# Substitutions in a minibinder against a winged helix-turn-helix regulator

The target was a winged helix-turn-helix transcriptional regulator from a Bacillota bacterium, possibly a single domain of it.

Target sequence: MEHIKDLRDSVRAFRALGQETRFRIVSLLLSKTFSVGELEKHLKVSQSAISQQLRVLEKAGLVKLQKEGKYTFCSINRSFLEEINRRINLLLEGRQELGLTE

Starting minibinder, 71 residues: EEEEEEEEAEYLKAVFALFGFDEKKLKKLEAVMKEYAKKGEGPELVEEIKELLKAYEDTRRSGARLIKAAA

The two are predicted to dock like this:
Amino acid sequence: MEHIKDLRDSVRAFRALGQETRFRIVSLLLSKTFSVGELEKHLKVSQSAISQQLRVLEKAGLVKLQKEGKYTFCSINRSFLEEINRRINLLLEGRQELGLTE
Amino acid sequence: EEEEEEEEAEYLKAVFALFGFDEKKLKKLEAVMKEYAKKGEGPELVEEIKELLKAYEDTRRSGARLIKAAA
Repeated sequence: MEHIKDLRDSVRAFRALGQETRFRIVSLLLSKTFSVGELEKHLKVSQSAISQQLRVLEKAGLVKLQKEGKYTFCSINRSFLEEINRRINLLLEGRQELGLTE
Repeated sequence: EEEEEEEEAEYLKAVFALFGFDEKKLKKLEAVMKEYAKKGEGPELVEEIKELLKAYEDTRRSGARLIKAAA
């Protein structure tokens, strides 16, 4: 069940971006899907550090991780972001109508 | 200097666009929160909007530091 006024998912997603490494990861993913190895090269961080940050981003709903063989690929979770955007737009539309009646 | 701040703002706008946010929507959300708080209505919604605005501001500061460090 989707709650039109539930912004907690949005708050978690923004908080996940409030850390430098995670911000950089998401910025790279704006262009394409990256493997964990590619992210390590671009960010120059250890594999354990990048994996830890990716888990935070995944739990926040910002990214999807797909294992293919021994490699893990990371991409933006666009359907989740579109859903967050819809909730905010509906809140603003509903607030306008509620404001007129109340 | 001012040109660099505009580039940082554009980059940050691109990241926030992933959330469907722009400055206009954020200001509308702040206005909604203030109206509800003033009326004493919807305390859960007021708290959620406060958390969202704080998370946005925290992310903006972190992103600004990243952009400056990369330049």

All structures and effects on binding were computed, and none was measured.

## The site

The target offered a largely helical, hydrophobic surface that included F14, L17, F23, L81, I88 and L92, along with charged residues such as R8, R15, E20 and R24. In the starting model, binder helix 1 lay across target F23, S27 and L81, and helix 2 met target L92. Helix 3 ran from target L7, past F14 and G18, to R24.

Each mutant was made from the baseline, meaning the best design so far, and compared with it.

## A to G at position 55

Following the substitution of A to G at position 55, the binder was predicted to bind less tightly. In helix 3, A55 had rested against target F14, but the mutant could not be placed reliably. Glycine removes the methyl group and favors helices less, and either effect may have mattered. The starting design remained the baseline.

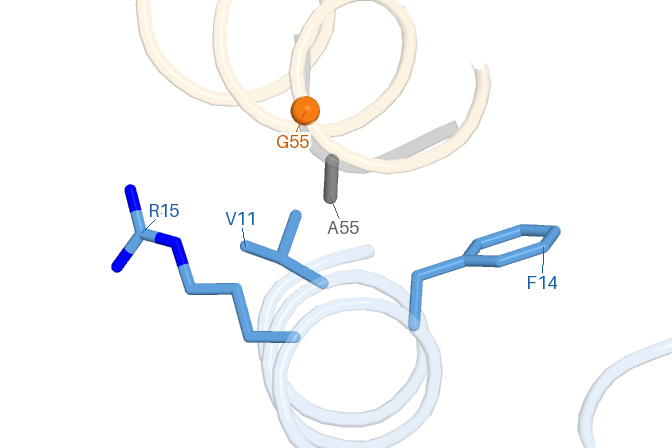
A to G at position 55, overlaid on the earlier pose, with the old side chain gray, the new residue orange and target V11, F14 and R15 blue. Here and below, any dashes link polar atoms that lie close in one sampled model; the text counts only contacts that most of the models share.

## Y to W at position 11 and L to V at position 52

In this double mutant, the modelled interaction was weakened. Binder Y11, in helix 1, had touched target F23 and hydrogen-bonded to S27, while L52, in helix 3, had covered target S10, V11 and F14. A bulkier ring or a shorter branched chain might have spoiled the fit, but no trustworthy pose emerged to show how. Neither was kept.

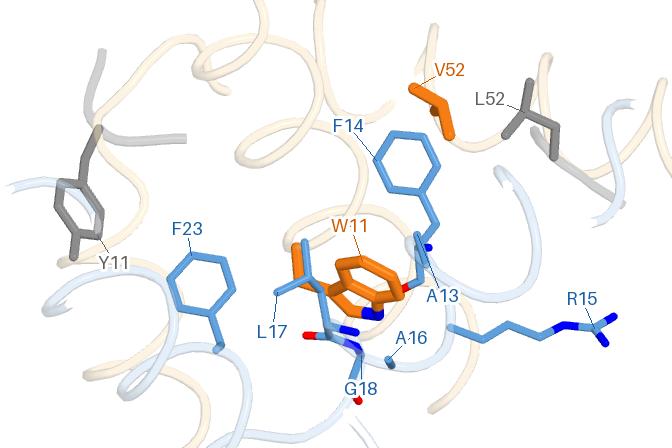
Y to W at position 11 and L to V at position 52, overlaid on the earlier pose, with target F14, L17 and F23.

## F to T at position 21

A loop substitution, F to T at position 21, left predicted binding about as it was. The ring had contacted target F14 and I88, which threonine only grazed. New contacts from binder L18 to target I76 and binder L29 to target L91 may have compensated. The baseline kept F21.

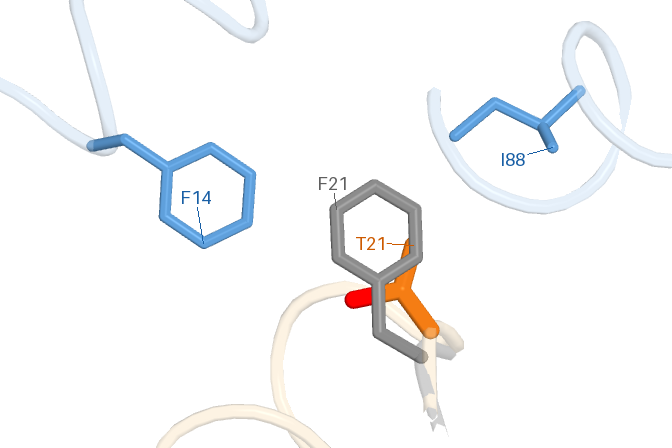
F to T at position 21, with target F14 and I88.

## T to V at position 59 and S to L at position 62

With these two helix 3 substitutions, the binder was expected to bind far more tightly. T59 and S62 had hydrogen-bonded to the target backbone at F14 and G18, respectively. V59 instead nestled against target F14, L17 and F23, while L62 reached beyond target G18 to Q19, E20 and F23. Nonpolar coverage apparently outweighed the lost hydrogen bonds, although neither substitution was tested alone. This mutant became the baseline.

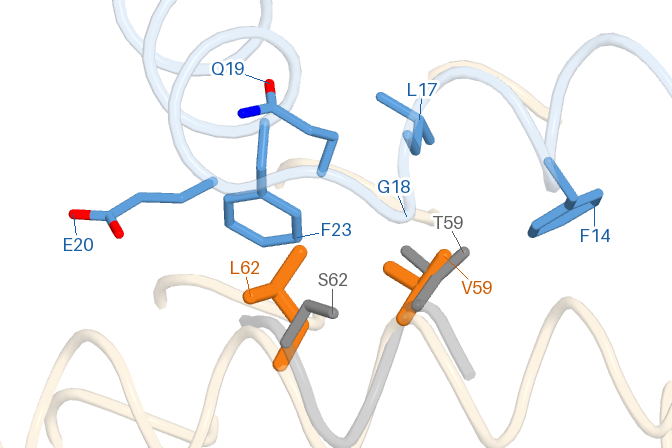
T to V at position 59 and S to L at position 62, with target F14, L17, G18, Q19, E20 and F23.

## Y to M at position 56

In the mutant with Y to M at position 56, the computed interaction was strengthened. Tyrosine in helix 3 had touched only target F14, whereas methionine also reached I88, perhaps because a flexible chain fitted better between them. Elsewhere, binder E8 gained a salt bridge to target R24 and binder L18 a backbone hydrogen bond to target N85, while binder F19 and F21 lost some contacts. M56 was carried forward.

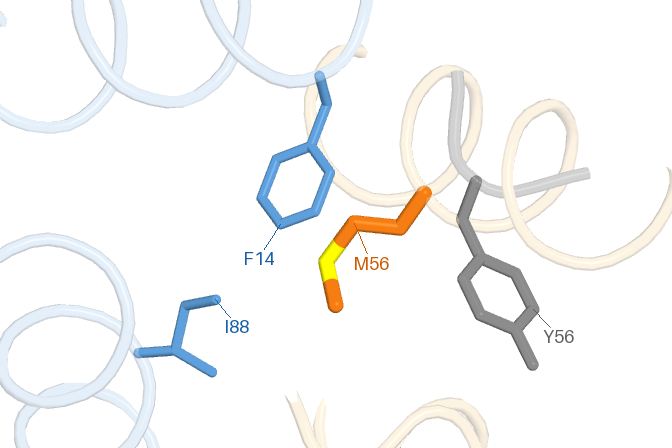
Y to M at position 56, with target F14 and I88.

## L to T at position 66

A substitution late in helix 3, L to T at position 66, weakened predicted binding. Leucine had lain against target E20 and F23, but threonine only brushed E20. The shorter, more polar side chain probably left the target's ring less covered. L66 stayed.

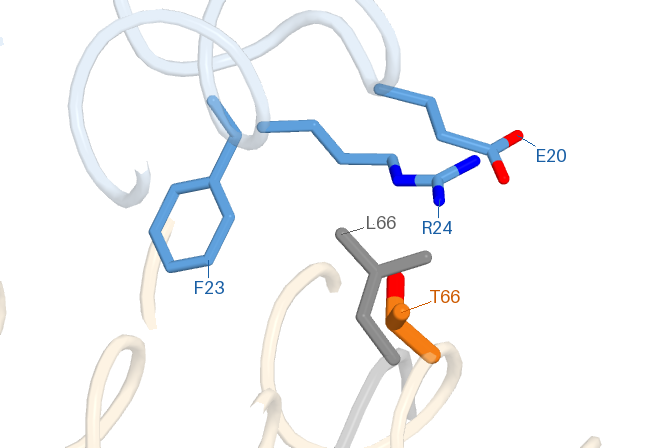
L to T at position 66, with target E20, F23 and R24.

## Y to I at position 11 and K to Q at position 25

Following these substitutions, the binder was predicted to hold the target less tightly. Y11 had spanned target S27, L28 and S31, whereas I11 reached only S27. In helix 2, Q25 replaced lysine's glancing contacts with a hydrogen bond to target N89. The lost reach at position 11 may have outweighed that gain, but the pair could not be separated, and both were dropped.

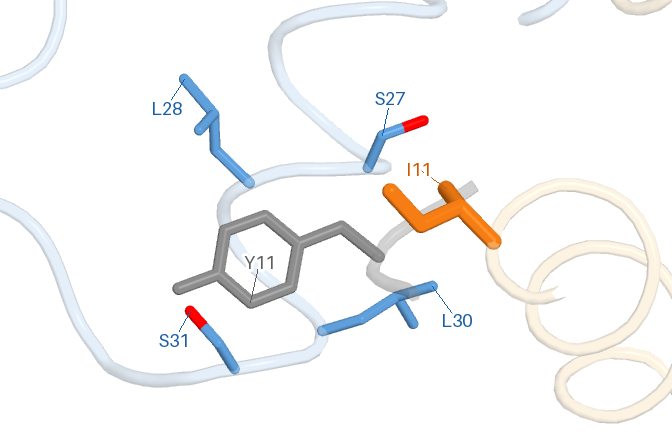
Y to I at position 11, with target S27, L28, L30 and S31.

## K to Y at position 28 and A to G at position 55

In this mutant, the modelled interaction was weakened. In helix 2, K28 had skimmed target L92, and Y28 leaned on target R95 instead. G55 nearly lost alanine's contact with target F14. Glycine was the likelier cause, since it had also fared worse alone in the starting design. The baseline was unchanged.

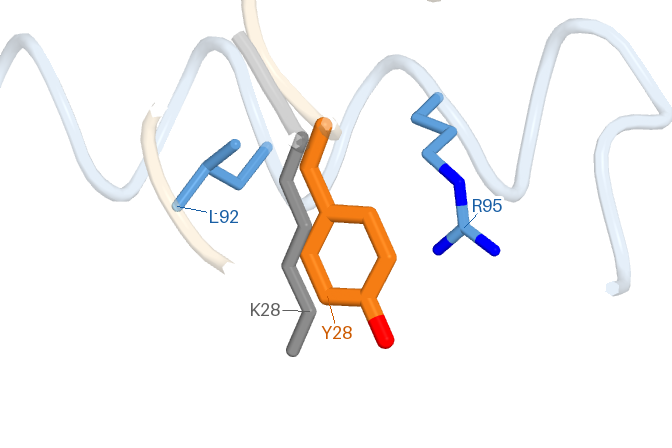
K to Y at position 28, with target L92 and R95.

## F to K at position 16 and K to Q at position 25

This pair, in helices 1 and 2, weakened predicted binding. F16 had lightly touched target F23, and K16 made no lasting contact. Q25 retained only a faint contact with target L92. Binder E8, Y11 and L12 also lost contacts, so replacing a hydrophobic ring with a charge may have disturbed how helix 1 sat. Neither substitution was retained.

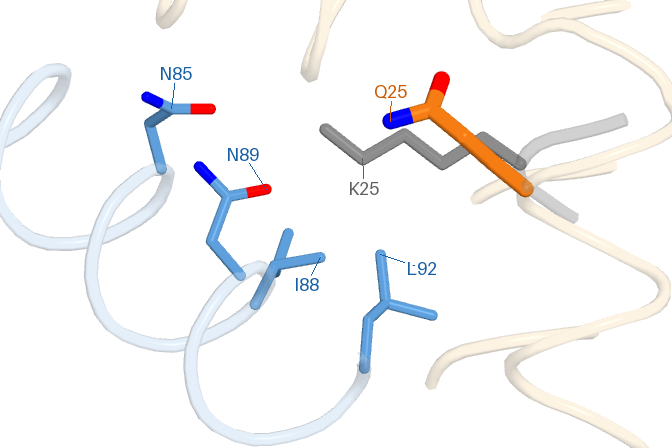
K to Q at position 25, with target N85, I88, N89 and L92.

## M to W at position 56

After the substitution of M to W at position 56, binding was expected to be looser. Like the original tyrosine, tryptophan met target F14 but missed I88. Together, these variants suggested that flexibility served this spot better than aromatic bulk. M56 remained.

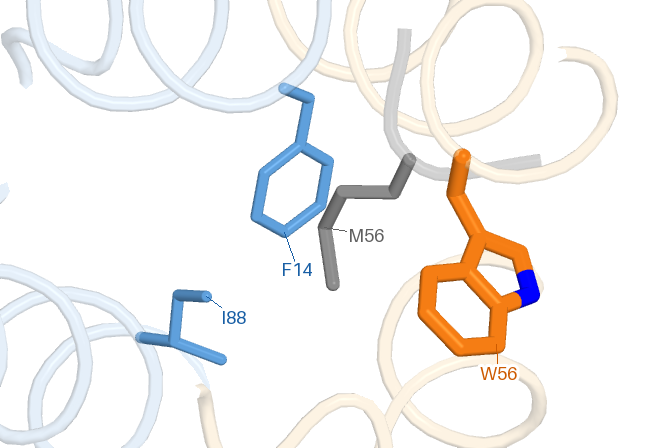
M to W at position 56, with target F14 and I88.

## K to Q at position 25 and A to Q at position 71

In this mutant, the predicted interaction was greatly strengthened. K25 had only grazed target N85, I88, N89 and L92, whereas Q25 settled against L92. The binder's terminal position 71 made no persistent contact before or after. Helix 1 traded some contacts, with Y11, L12 and V15 gaining target L30, S27 and V26, respectively.

These modest shifts did not fully explain so large a gain, and Q25 had also appeared in two losing pairs, so neither substitution could take sole credit. Both entered the baseline.

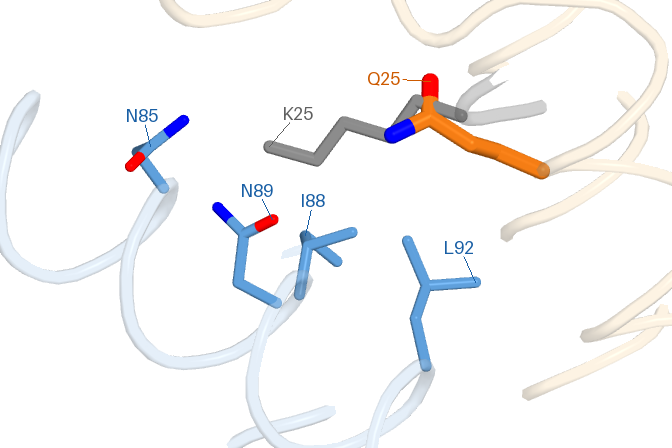
K to Q at position 25, with target N85, I88, N89 and L92.

## Y to L at position 36 and E to L at position 41

Following these substitutions, the binder was predicted to bind far less tightly. In helix 2, L36 kept tyrosine's contact with target L100 and added L98. In the adjoining loop, L41 met target G99, where glutamate had had no steady partner. These new contacts did not explain the decline, though binder L18 did lose its packing and hydrogen bond with target N85. The pair was discarded.

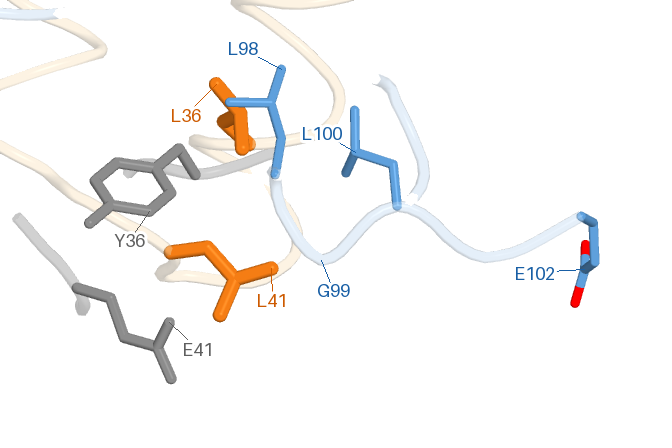
Y to L at position 36 and E to L at position 41, with target L98, G99, L100 and E102.

## Y to I at position 11 and G to H at position 42

In this mutant, the computed interaction was much weakened. Y11 had lain along target S27, L30 and S31, but I11 scarcely reached S27 and L30. Binder loop position 42 had no stable target contact with either residue. Isoleucine again seemed too short, although losing glycine might also have strained the loop. The baseline stood.

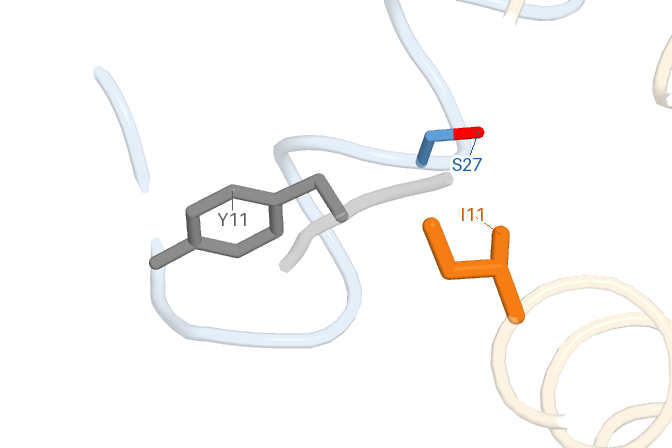
Y to I at position 11, with the old binder overlaid on the new pose beside target S27.

## E to K at position 10 and V to L at position 15

These helix 1 substitutions left predicted binding essentially unchanged. Position 10 did not engage the target with either charge. L15 kept valine's contacts with target F23, V26 and S27 but lost L30, suggesting some tolerance for aliphatic size. Neither was adopted.

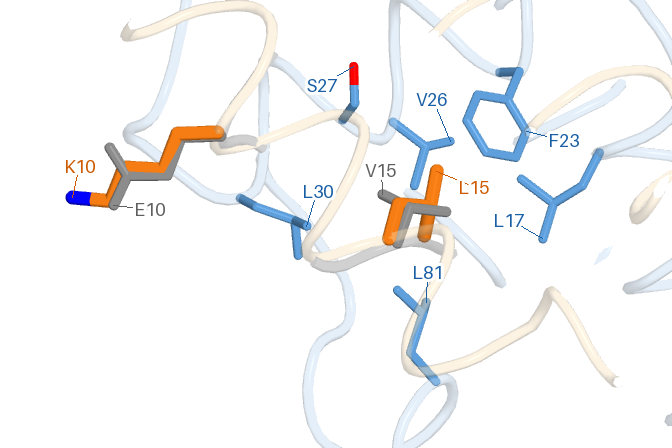
E to K at position 10 and V to L at position 15, with target F23, V26, S27 and L30.

## D to T at position 58

With D to T at position 58, the binder was expected to bind about as tightly as the baseline. Aspartate in helix 3 had made no steady contact, and threonine reached target G18, apparently too small an addition to matter. D58 was retained.

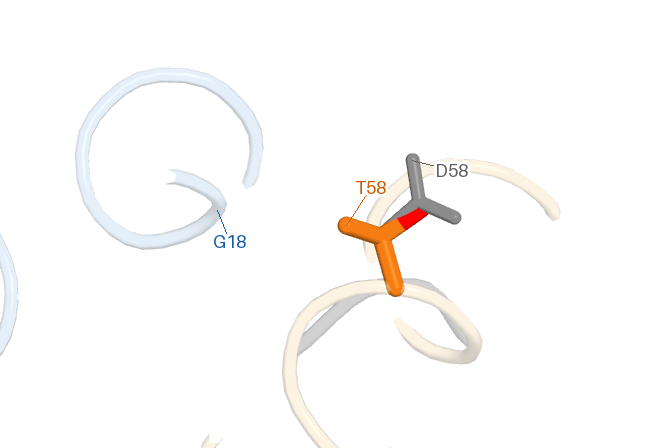
D to T at position 58, with target G18.

## E to M at position 7 and L to E at position 66

In this mutant, the modelled interaction was sharply weakened. Binder loop position 7 had no lasting target contact in either form. E66 still touched target F23, but put a negative charge near target E20, where leucine had packed. Repulsion was a plausible cause, though an effect of M7 could not be excluded. Both were dropped.

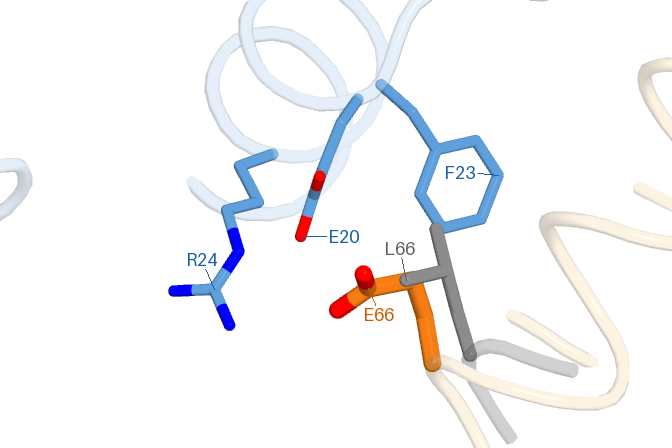
L to E at position 66, with target E20, F23 and R24.

## The resulting design

The best design carried K to Q at position 25, Y to M at position 56, T to V at position 59, S to L at position 62 and A to Q at position 71. It was predicted to bind far better than the start, with a confidently modelled interface.

Final sequence: EEEEEEEEAEYLKAVFALFGFDEKQLKKLEAVMKEYAKKGEGPELVEEIKELLKAMEDVRRLGARLIKAAQ

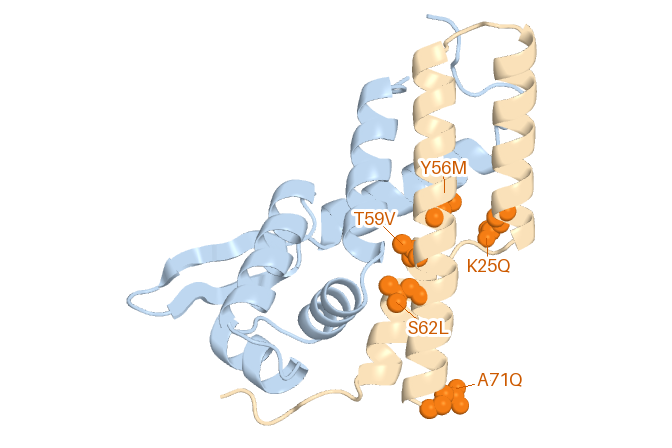
The final complex, with the target pale blue, the binder pale orange and the substituted side chains as orange spheres.

## What this target wants from a binder

The predictions favored a nonpolar face on binder helix 3. L52 and A55 lay against target F14, flexible M56 bridged target F14 and I88, and V59, L62 and L66 extended the coverage to target F23.

On helix 1, they favored keeping tyrosine at position 11, though it was only changed in pairs, and accepted valine or leucine at position 15. Binder L12, L18 and F19 supplied further hydrophobic contacts, and binder E8, E48 and E51 paired with target R24, R8 and R15, but these positions were never varied. Glutamines at positions 25 and 71 were favored as a pair.

The predictions disfavored glycine at binder position 55, aromatic rings at 56, and a small polar or probably an acidic residue at 66. Extra contacts alone were no guide, since the leucines that reached further along the target's C-terminal loop came with much weaker predicted binding.